# Editing a nanobody against zebrafish WDR83

The surface this nanobody covers on zebrafish WD repeat domain-containing protein 83 (WDR83) is made mostly of loops, with a few residues from neighbouring strands. It mixes charged, polar and hydrophobic side chains. All structures and binding outcomes here come from computed models of the complex, not from measurements.

Target sequence: MAFPQPRPQAPQLPQHLWRTVDCQQGAVRAVRFNADGNYLLTCGSDKSLKLWSVSRGTLLKTYSGHGYEVLDADGSYDNSQLCSCSSDKTVILWDVASGQVTRKLRGHAGKVNCVQFNEEATVMLSGSIDGTVRCWDTRSRRMEPIQILDESQDGISSLKVSEHELLTGSVDGRVRRYDLRMGQLQVDYIGSPITCVCFSRDGQCTLSSSLDSTVRLLDKSTGEMLGEYSGHVNKGYKLDCCLTDKDTHVLSCSEDGHVYYWDLVEGSLTLKLPVGKAVVQSLSFHPTEPRLLTSMEGRVQVWGAEPEDAAENES

Starting nanobody: QVQLVETGGGLVQPGGSLRLSCTASGFTFSTYWMNWVRQAPGKGLEWLSGISYSGGSTSYADSVKGRFTISRDNAKNTLYLQMNSLQPDDTAVYFCARSELYGDSPLGYFDYWGQGTQVTVSS

Here is the predicted structure of the unmutated complex.
Amino acid sequence: MAFPQPRPQAPQLPQHLWRTVDCQQGAVRAVRFNADGNYLLTCGSDKSLKLWSVSRGTLLKTYSGHGYEVLDADGSYDNSQLCSCSSDKTVILWDVASGQVTRKLRGHAGKVNCVQFNEEATVMLSGSIDGTVRCWDTRSRRMEPIQILDESQDGISSLKVSEHELLTGSVDGRVRRYDLRMGQLQVDYIGSPITCVCFSRDGQCTLSSSLDSTVRLLDKSTGEMLGEYSGHVNKGYKLDCCLTDKDTHVLSCSEDGHVYYWDLVEGSLTLKLPVGKAVVQSLSFHPTEPRLLTSMEGRVQVWGAEPEDAAENES
Amino acid sequence: QVQLVETGGGLVQPGGSLRLSCTASGFTFSTYWMNWVRQAPGKGLEWLSGISYSGGSTSYADSVKGRFTISRDNAKNTLYLQMNSLQPDDTAVYFCARSELYGDSPLGYFDYWGQGTQVTVSS
Repeated sequence: MAFPQPRPQAPQLPQHLWRTVDCQQGAVRAVRFNADGNYLLTCGSDKSLKLWSVSRGTLLKTYSGHGYEVLDADGSYDNSQLCSCSSDKTVILWDVASGQVTRKLRGHAGKVNCVQFNEEATVMLSGSIDGTVRCWDTRSRRMEPIQILDESQDGISSLKVSEHELLTGSVDGRVRRYDLRMGQLQVDYIGSPITCVCFSRDGQCTLSSSLDSTVRLLDKSTGEMLGEYSGHVNKGYKLDCCLTDKDTHVLSCSEDGHVYYWDLVEGSLTLKLPVGKAVVQSLSFHPTEPRLLTSMEGRVQVWGAEPEDAAENES
Repeated sequence: QVQLVETGGGLVQPGGSLRLSCTASGFTFSTYWMNWVRQAPGKGLEWLSGISYSGGSTSYADSVKGRFTISRDNAKNTLYLQMNSLQPDDTAVYFCARSELYGDSPLGYFDYWGQGTQVTVSS
């Protein structure tokens, strides 16, 4: 009676190499799109932070001021400011255009693993191996944090901010979600050191990666596990995970030189993207397009859903 | 210069207990994962236990789970292994080893080791 429905078109997944950038920063510890996806940030073990044009693959500016490796960075929504964090125990707020350090914030007792602006860029949040998350007012001349969150029993590996919520992942095997307006805290026990956390694009789920080589999707409101994704290798590195631009797939870096893609709903492996022969340490998915950044050693690659007609003759 | 020095080994009867210590110097102890590894006579290395920066996460090999307890005191730069219910097959040289979770060394790959301390379990 009813006709068979056409099979839904497969989501476009970034699997075609568009560009390779040799960053000349030593190891690239983190790669991040800016808020609009037109620029990318590279965090170097050589102590530098660099800003690049995604479309041209060209270096726009180098930010020098950290005393040790840069471990994470974020750009403000209006592209006027950057923040970065480092093994030197500091968080730096930068003016993008001038390249000047606006503030260098001290107080963490150990390496600072993660940093992000809130949506309005009025606050920076940083997470450290000292087990604290610190909130810094970007508009104030004060050099002290406006809030310190010390619930974690070990280091903070990852944090993400969405609206009034803060999501943190800790080496103590727990994912914590703070409601910063109401002062409420929800704790989800994973049982293995967390390496990365993020929100789903629709805000209804949380995703975590951990050192048991497993990525988990949880319902944000109930804490129930909705999906479990494995087959990759994550045993000793702070590897990134994420969701695609339309929440169709889960991605993870891997120590075997691949990025893994799983179908969000079915949990089946869709793609094992060969990036190289070393640890793929960081990834970032474009805010609105099927485009992926990967870092492996000192090299960043840009991946698209279609072969890039302008990308390249191999040189 | 990085140094790790194990103490507390010795001769113990089956069913007995020992507490090993590892004193660290030459690096910021609290910023590294620490591990215990042993080597029985004529055998390869066996990882036993690991502990995170402040002790919020610990892990154990199945062979020692429930009998051994890892801990650390960052104020004293000291790692501990409490060993209970010791049996003759626990006889080995015991090493402490440093690893870096989020650096160039994956968990289970150790960049610095102590000289080891002998534990002998016999009647």

Numbering runs sequentially along each chain and follows no antibody scheme. Each variant is made from the best design so far, called the baseline, and compared with it.

## Ser57→Val, Tyr102→Lys and Pro106→Tyr

Q: Does this variant gain or lose affinity for the target?

A: It is predicted to lose affinity. Position 57 lies in the binding loop CDR2, and the other two in CDR3. Neither design settles into a reliable pose, so contacts cannot explain the loss. The start remains the baseline.

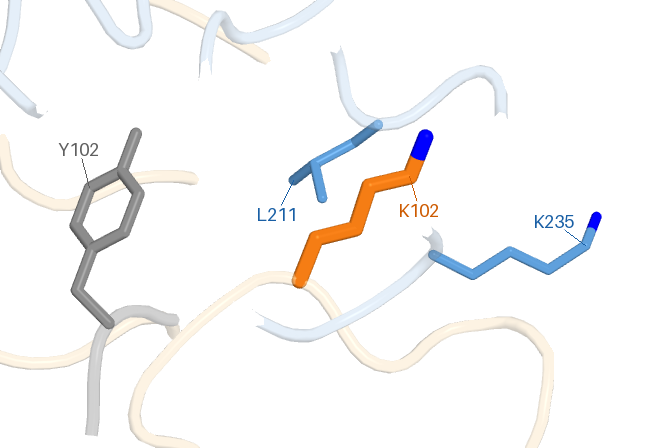
Tyr102→Lys near target Leu211 and Lys235, with the old binder laid onto the new pose, the old side chain gray, the new one orange and target residues blue. The close-ups each come from a single predicted structure, whose polar contacts are dashed; the discussion ignores those that don't recur across predictions.

## Glu100→Asp, Leu101→Trp and Pro106→His

Q: What's the likely effect of these CDR3 edits?

A: Likely a gain in binding. A defined pose now emerges. Asp100 forms a salt bridge with target Lys111, the broad ring of Trp101 rests against target Leu71, Asn113 and Ile129, and His106 meets target Lys235. Charge pairing and added ring surface could both help, though no edit can be credited alone. All three are carried forward.

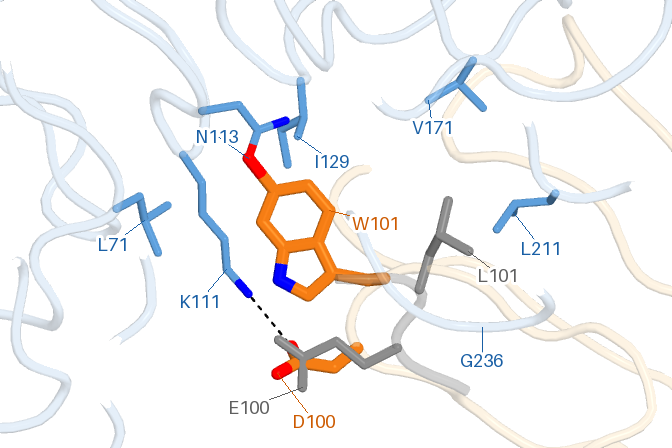
Leu101→Trp and Glu100→Asp, with target Leu71, Lys111, Asn113 and Ile129.

## Thr31→Glu, Asp100→Glu and Trp101→Phe

Q: Will the target be bound less tightly after these edits?

A: No, more tightly, the models predict. In CDR1, Glu31 keeps threonine's contact with target Ile129 and adds a salt bridge to target Lys89. In CDR3, the restored Glu100 only grazes target Lys111, while Phe101 trades tryptophan's partners for target Thr195, Tyr237 and Lys238.

Binder Tyr109 also gains target Lys235, as binder Tyr102 leaves target Leu211 and Lys238. The new charge pair is one plausible contributor among several. This variant becomes the baseline.

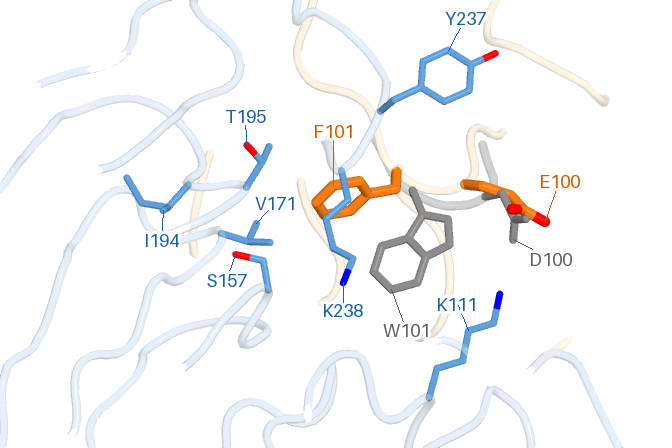
Trp101→Phe and Asp100→Glu, with target Lys111, Thr195, Tyr237 and Lys238.

## Phe101→Tyr

Q: Is this edit positive, negative or null for affinity?

A: Slightly positive, most likely. Tyrosine adds a hydroxyl to the ring and stays against target Lys238, but gives up target Thr195 and Tyr237. The contacts do not explain the small gain. Tyr101 is kept.

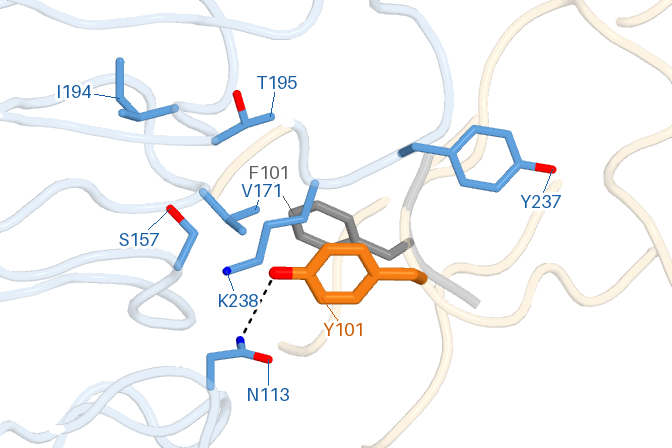
Phe101→Tyr, with target Thr195, Tyr237 and Lys238.

## Tyr101→Ile and Tyr102→Phe

Q: Would this variant bind more weakly than the baseline, or more strongly?

A: Probably neither; the prediction is roughly equal. Ile101 exchanges target Lys238 for Gly236 and Tyr237. Phe102 retains target Val171, Tyr237 and Lys238, swapping Pro193 and Thr195 for Ser157 and Leu211. Binder Ser54 loses hydrogen bonds to target Gln153 and Asp154, which the rearranged packing may offset. The baseline stays.

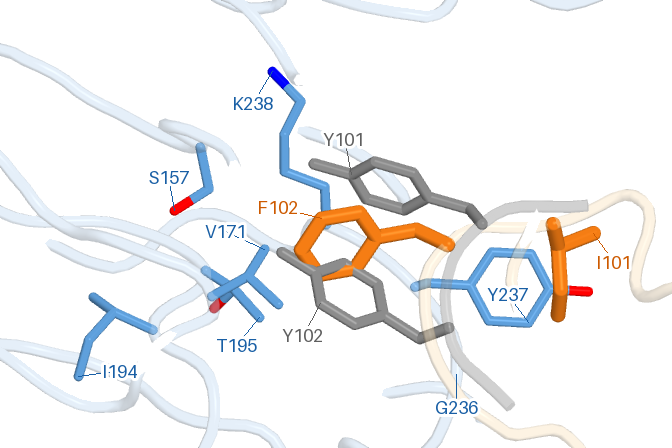
Tyr102→Phe and Tyr101→Ile, with target Ser157, Val171, Gly236, Tyr237 and Lys238.

## Tyr102→Leu

Q: True or false: this edit would boost affinity.

A: False; predicted affinity goes down. The tyrosine lies across target Val171, Pro193, Thr195, Tyr237 and Lys238, whereas leucine merely brushes target Leu211, Lys235 and Gly236. A new salt bridge from binder Asp104 to target Lys235 does not make up the difference. This lone edit suggests that a flat ring covers the surface better than a smaller, branched side chain. Tyr102 stays.

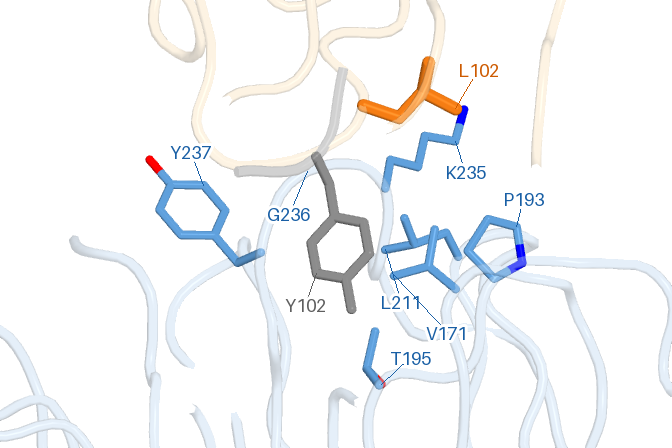
Tyr102→Leu, with target Val171, Pro193, Thr195, Leu211 and Tyr237.

## Glu31→Thr, Tyr53→Thr and Tyr101→Ile

Q: Is affinity gained or lost with these edits?

A: Lost, and by a large predicted margin. In the baseline, Glu31 pairs with target Lys89, CDR2's Tyr53 lies against target Ile129, Asp154 and Val171, and Tyr101 meets target Lys238. The variant can no longer be placed reliably on the target. Removing a charge and two rings across all three loops may take away too much support at once. None of the edits is kept.

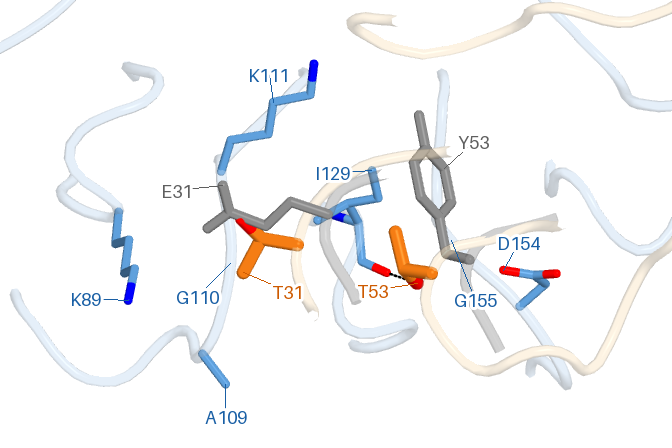
Glu31→Thr and Tyr53→Thr, with target Lys89, Ile129 and Asp154.

## Gly103→Trp and Asp104→Glu

Q: What effect should we expect from this CDR3 pair?

A: Likely no real change. Trp103 reaches target Lys235, where glycine had no lasting partner, while Glu104 loses aspartate's faint touch on that lysine. Binder His106 gains a hydrogen bond to it too. Extra contacts need not mean a better design, and the baseline stays.

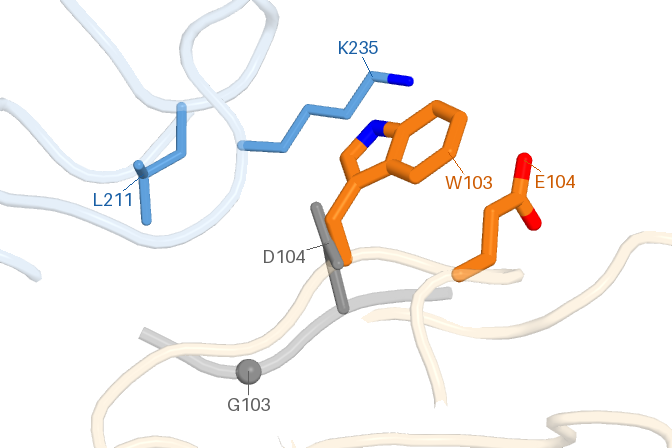
Gly103→Trp and Asp104→Glu near target Leu211 and Lys235, with the old binder laid onto the new pose.

## Ser57→Tyr and Ser105→Leu

Q: Will these edits loosen the hold on the target?

A: No, it is predicted to tighten slightly. Tyr57 keeps serine's contact with target Val171 and extends to Pro193, a hydrophobic pair well suited to a ring. Position 105 has no stable target contact before or after, so Tyr57 is the likelier contributor, though it is not tested alone.

Both edits are carried forward. In this new baseline, binder Tyr102 sits against target Leu211, Lys235 and Gly236, and binder Glu100 pairs with target Lys111.

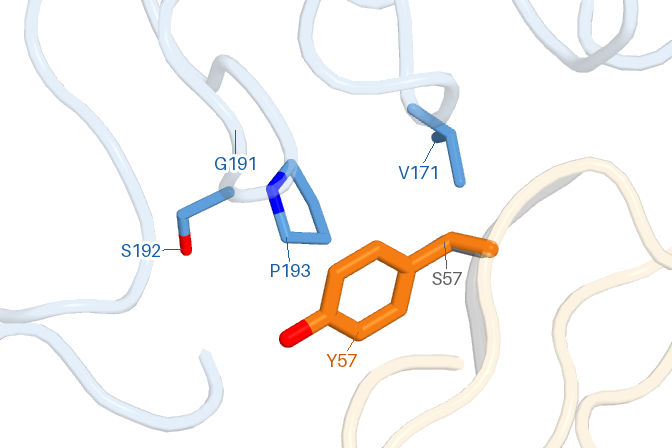
Ser57→Tyr, with target Val171, Gly191, Ser192 and Pro193.

## Glu31→Thr and Asp104→Glu

Q: How does this pair rate for affinity: positive, negative or null?

A: Negative, most likely. Thr31 still meets target Ile129 but has no charge to pair with target Lys89. Position 104 only skims target Lys235 either way. Since Asp104→Glu was tolerated alongside Trp103, the missing salt bridge is the stronger suspect, although binder Tyr102 also loses target Leu211 and Lys235. The baseline stays.

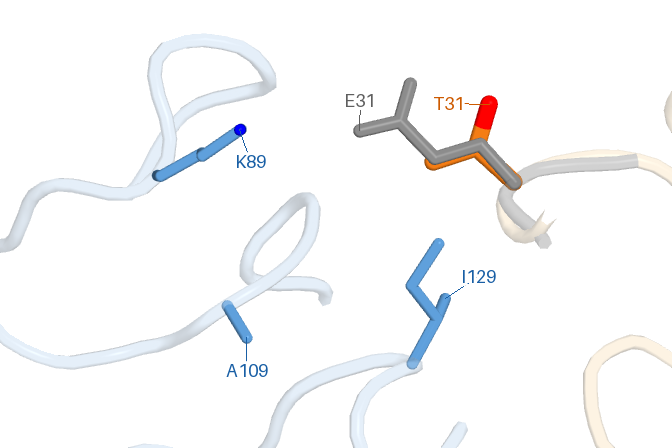
Glu31→Thr, with target Lys89, Ala109 and Ile129.

## Gly56→Ser and Tyr102→Glu

Q: Would binding be weaker than the baseline's, or stronger?

A: Weaker, most likely. In CDR2, Ser56 hydrogen-bonds to target Asp154, as glycine's backbone did, but binder Gly55 loses its own bond to that residue. Glu102 makes only glancing contact with target Leu211, Lys235 and Gly236, where the tyrosine sat snugly. This fits a preference for a ring at 102, even beside a lysine, though either edit could contribute. Neither is kept.

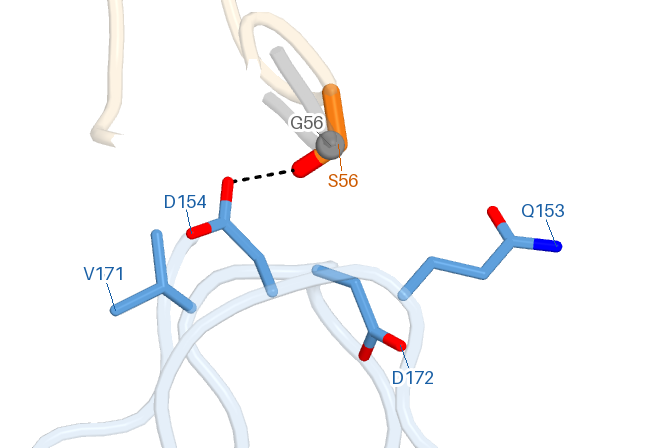
Gly56→Ser, with target Gln153, Asp154, Val171 and Asp172.

## Ser54→Gly, Gly103→Trp and Leu105→Met

Q: True or false: these edits would raise affinity.

A: False; computed affinity falls. Gly54 keeps a backbone hydrogen bond to target Asp154 but loses those that serine's hydroxyl made to target Asp154 and the Gln153 backbone. Trp103 adds only light contact around target Lys235, and position 105 still has no steady partner. The pose shifts, parting binder Tyr53 from target Asp154 and binder Glu100 from target Lys111. The baseline stays.

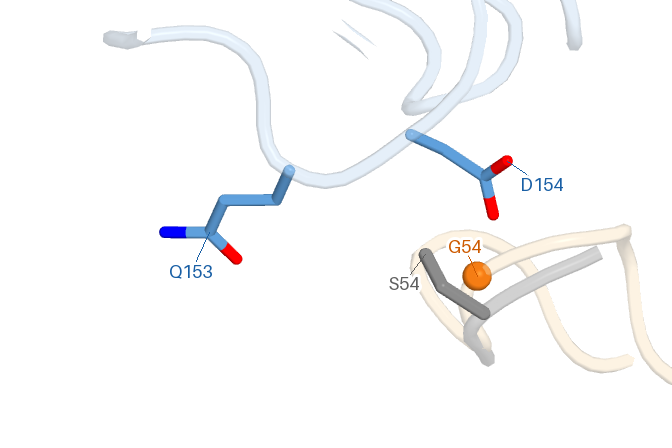
Ser54→Gly, with target Gln153 and Asp154.

## Gly103→Trp and Leu105→Met

Q: Does this pair gain or lose affinity?

A: Neither; predicted affinity is about unchanged. Trp103 finds target Pro193, while Met105, like leucine, holds no lasting contact. Binder Tyr102 gains a backbone hydrogen bond to target Gly236 and packing against target Tyr237 and Lys238, but the salt bridges to target Lys89 and Lys111 disappear. These changes may cancel, and the baseline stays.

This variant differs from the previous one only in retaining Ser54, which points to the missing serine as the cause of that loss.

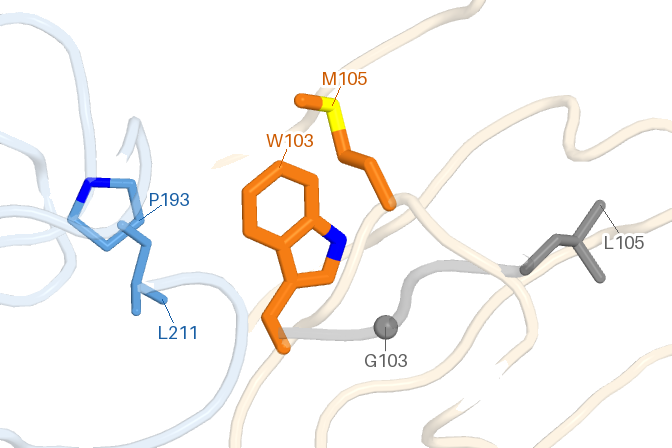
Gly103→Trp and Leu105→Met near target Pro193 and Leu211, with the old binder laid onto the new pose.

## Tyr109→Trp

Q: What is this CDR3 edit likely to do?

A: Likely nothing much to binding. Tyrosine rests on target Gly236 and Tyr237 and hydrogen-bonds to target Glu255. Tryptophan gives up that bond and lies against target Lys235 and Gly236. As the pose shifts, binder Tyr101 and Tyr102 gain contacts, perhaps balancing the polar bonds lost by binder Ser54 and Glu100. Tyr109 stays.

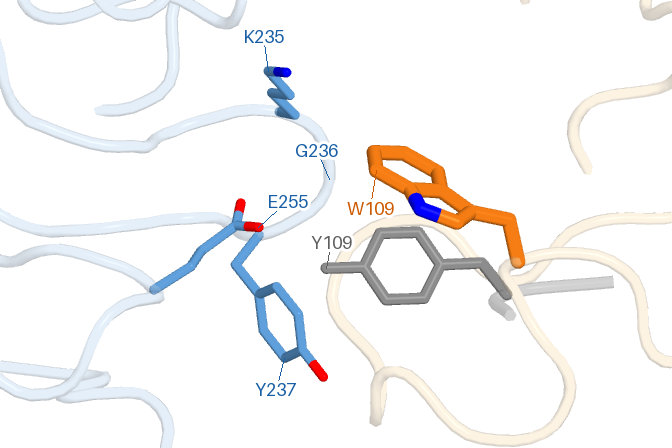
Tyr109→Trp, with target Lys235, Gly236, Tyr237 and Glu255.

## Thr31→Glu, Ser57→Tyr, Leu101→Tyr, Ser105→Leu and Pro106→His together

The best design overall is the variant that introduced Tyr57 and Leu105, and it carries these five net edits. It is predicted to bind far better than the start, with moderate confidence in the modelled interface.

Final nanobody: QVQLVETGGGLVQPGGSLRLSCTASGFTFSEYWMNWVRQAPGKGLEWLSGISYSGGYTSYADSVKGRFTISRDNAKNTLYLQMNSLQPDDTAVYFCARSEYYGDLHLGYFDYWGQGTQVTVSS

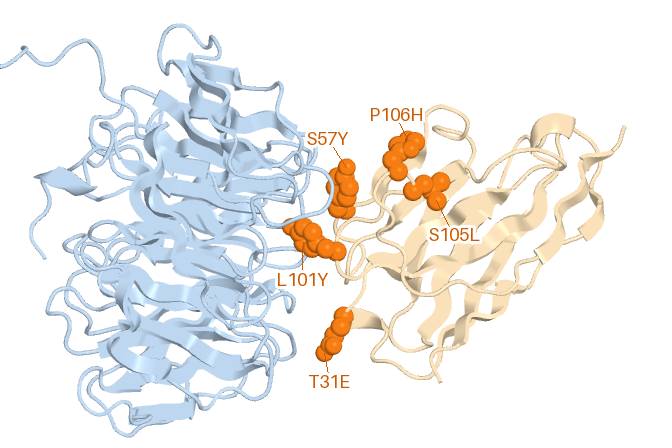
The whole final complex, with the target pale blue, the binder pale orange and side chains that differ from the start as orange spheres.

## What this target wants from a binder

The predictions favor aromatic rings over the target's exposed loops. Binder Tyr53 covers target Ile129, binder Trp33 and Tyr57 cover target Val171 and Pro193, and binder Tyr101, Tyr102 and Tyr109 spread over target Leu211 and Lys235 to Tyr237. The case for a ring is clearest at 102.

Around target Asp154, they favor the small serines and glycines at binder positions 52 and 54 to 56, which supply hydroxyl and backbone hydrogen bonds. Acidic residues at binder 31 and 100 complement target Lys89 and Lys111, although those salt bridges can apparently be traded for other contacts.

Extra bulk at binder 103 or 109 brings no predicted benefit. The models argue against leucine or glutamate at 102, against removing the Ser54 hydroxyl, and most strongly against stripping the Glu31 charge and the Tyr53 and Tyr101 rings together.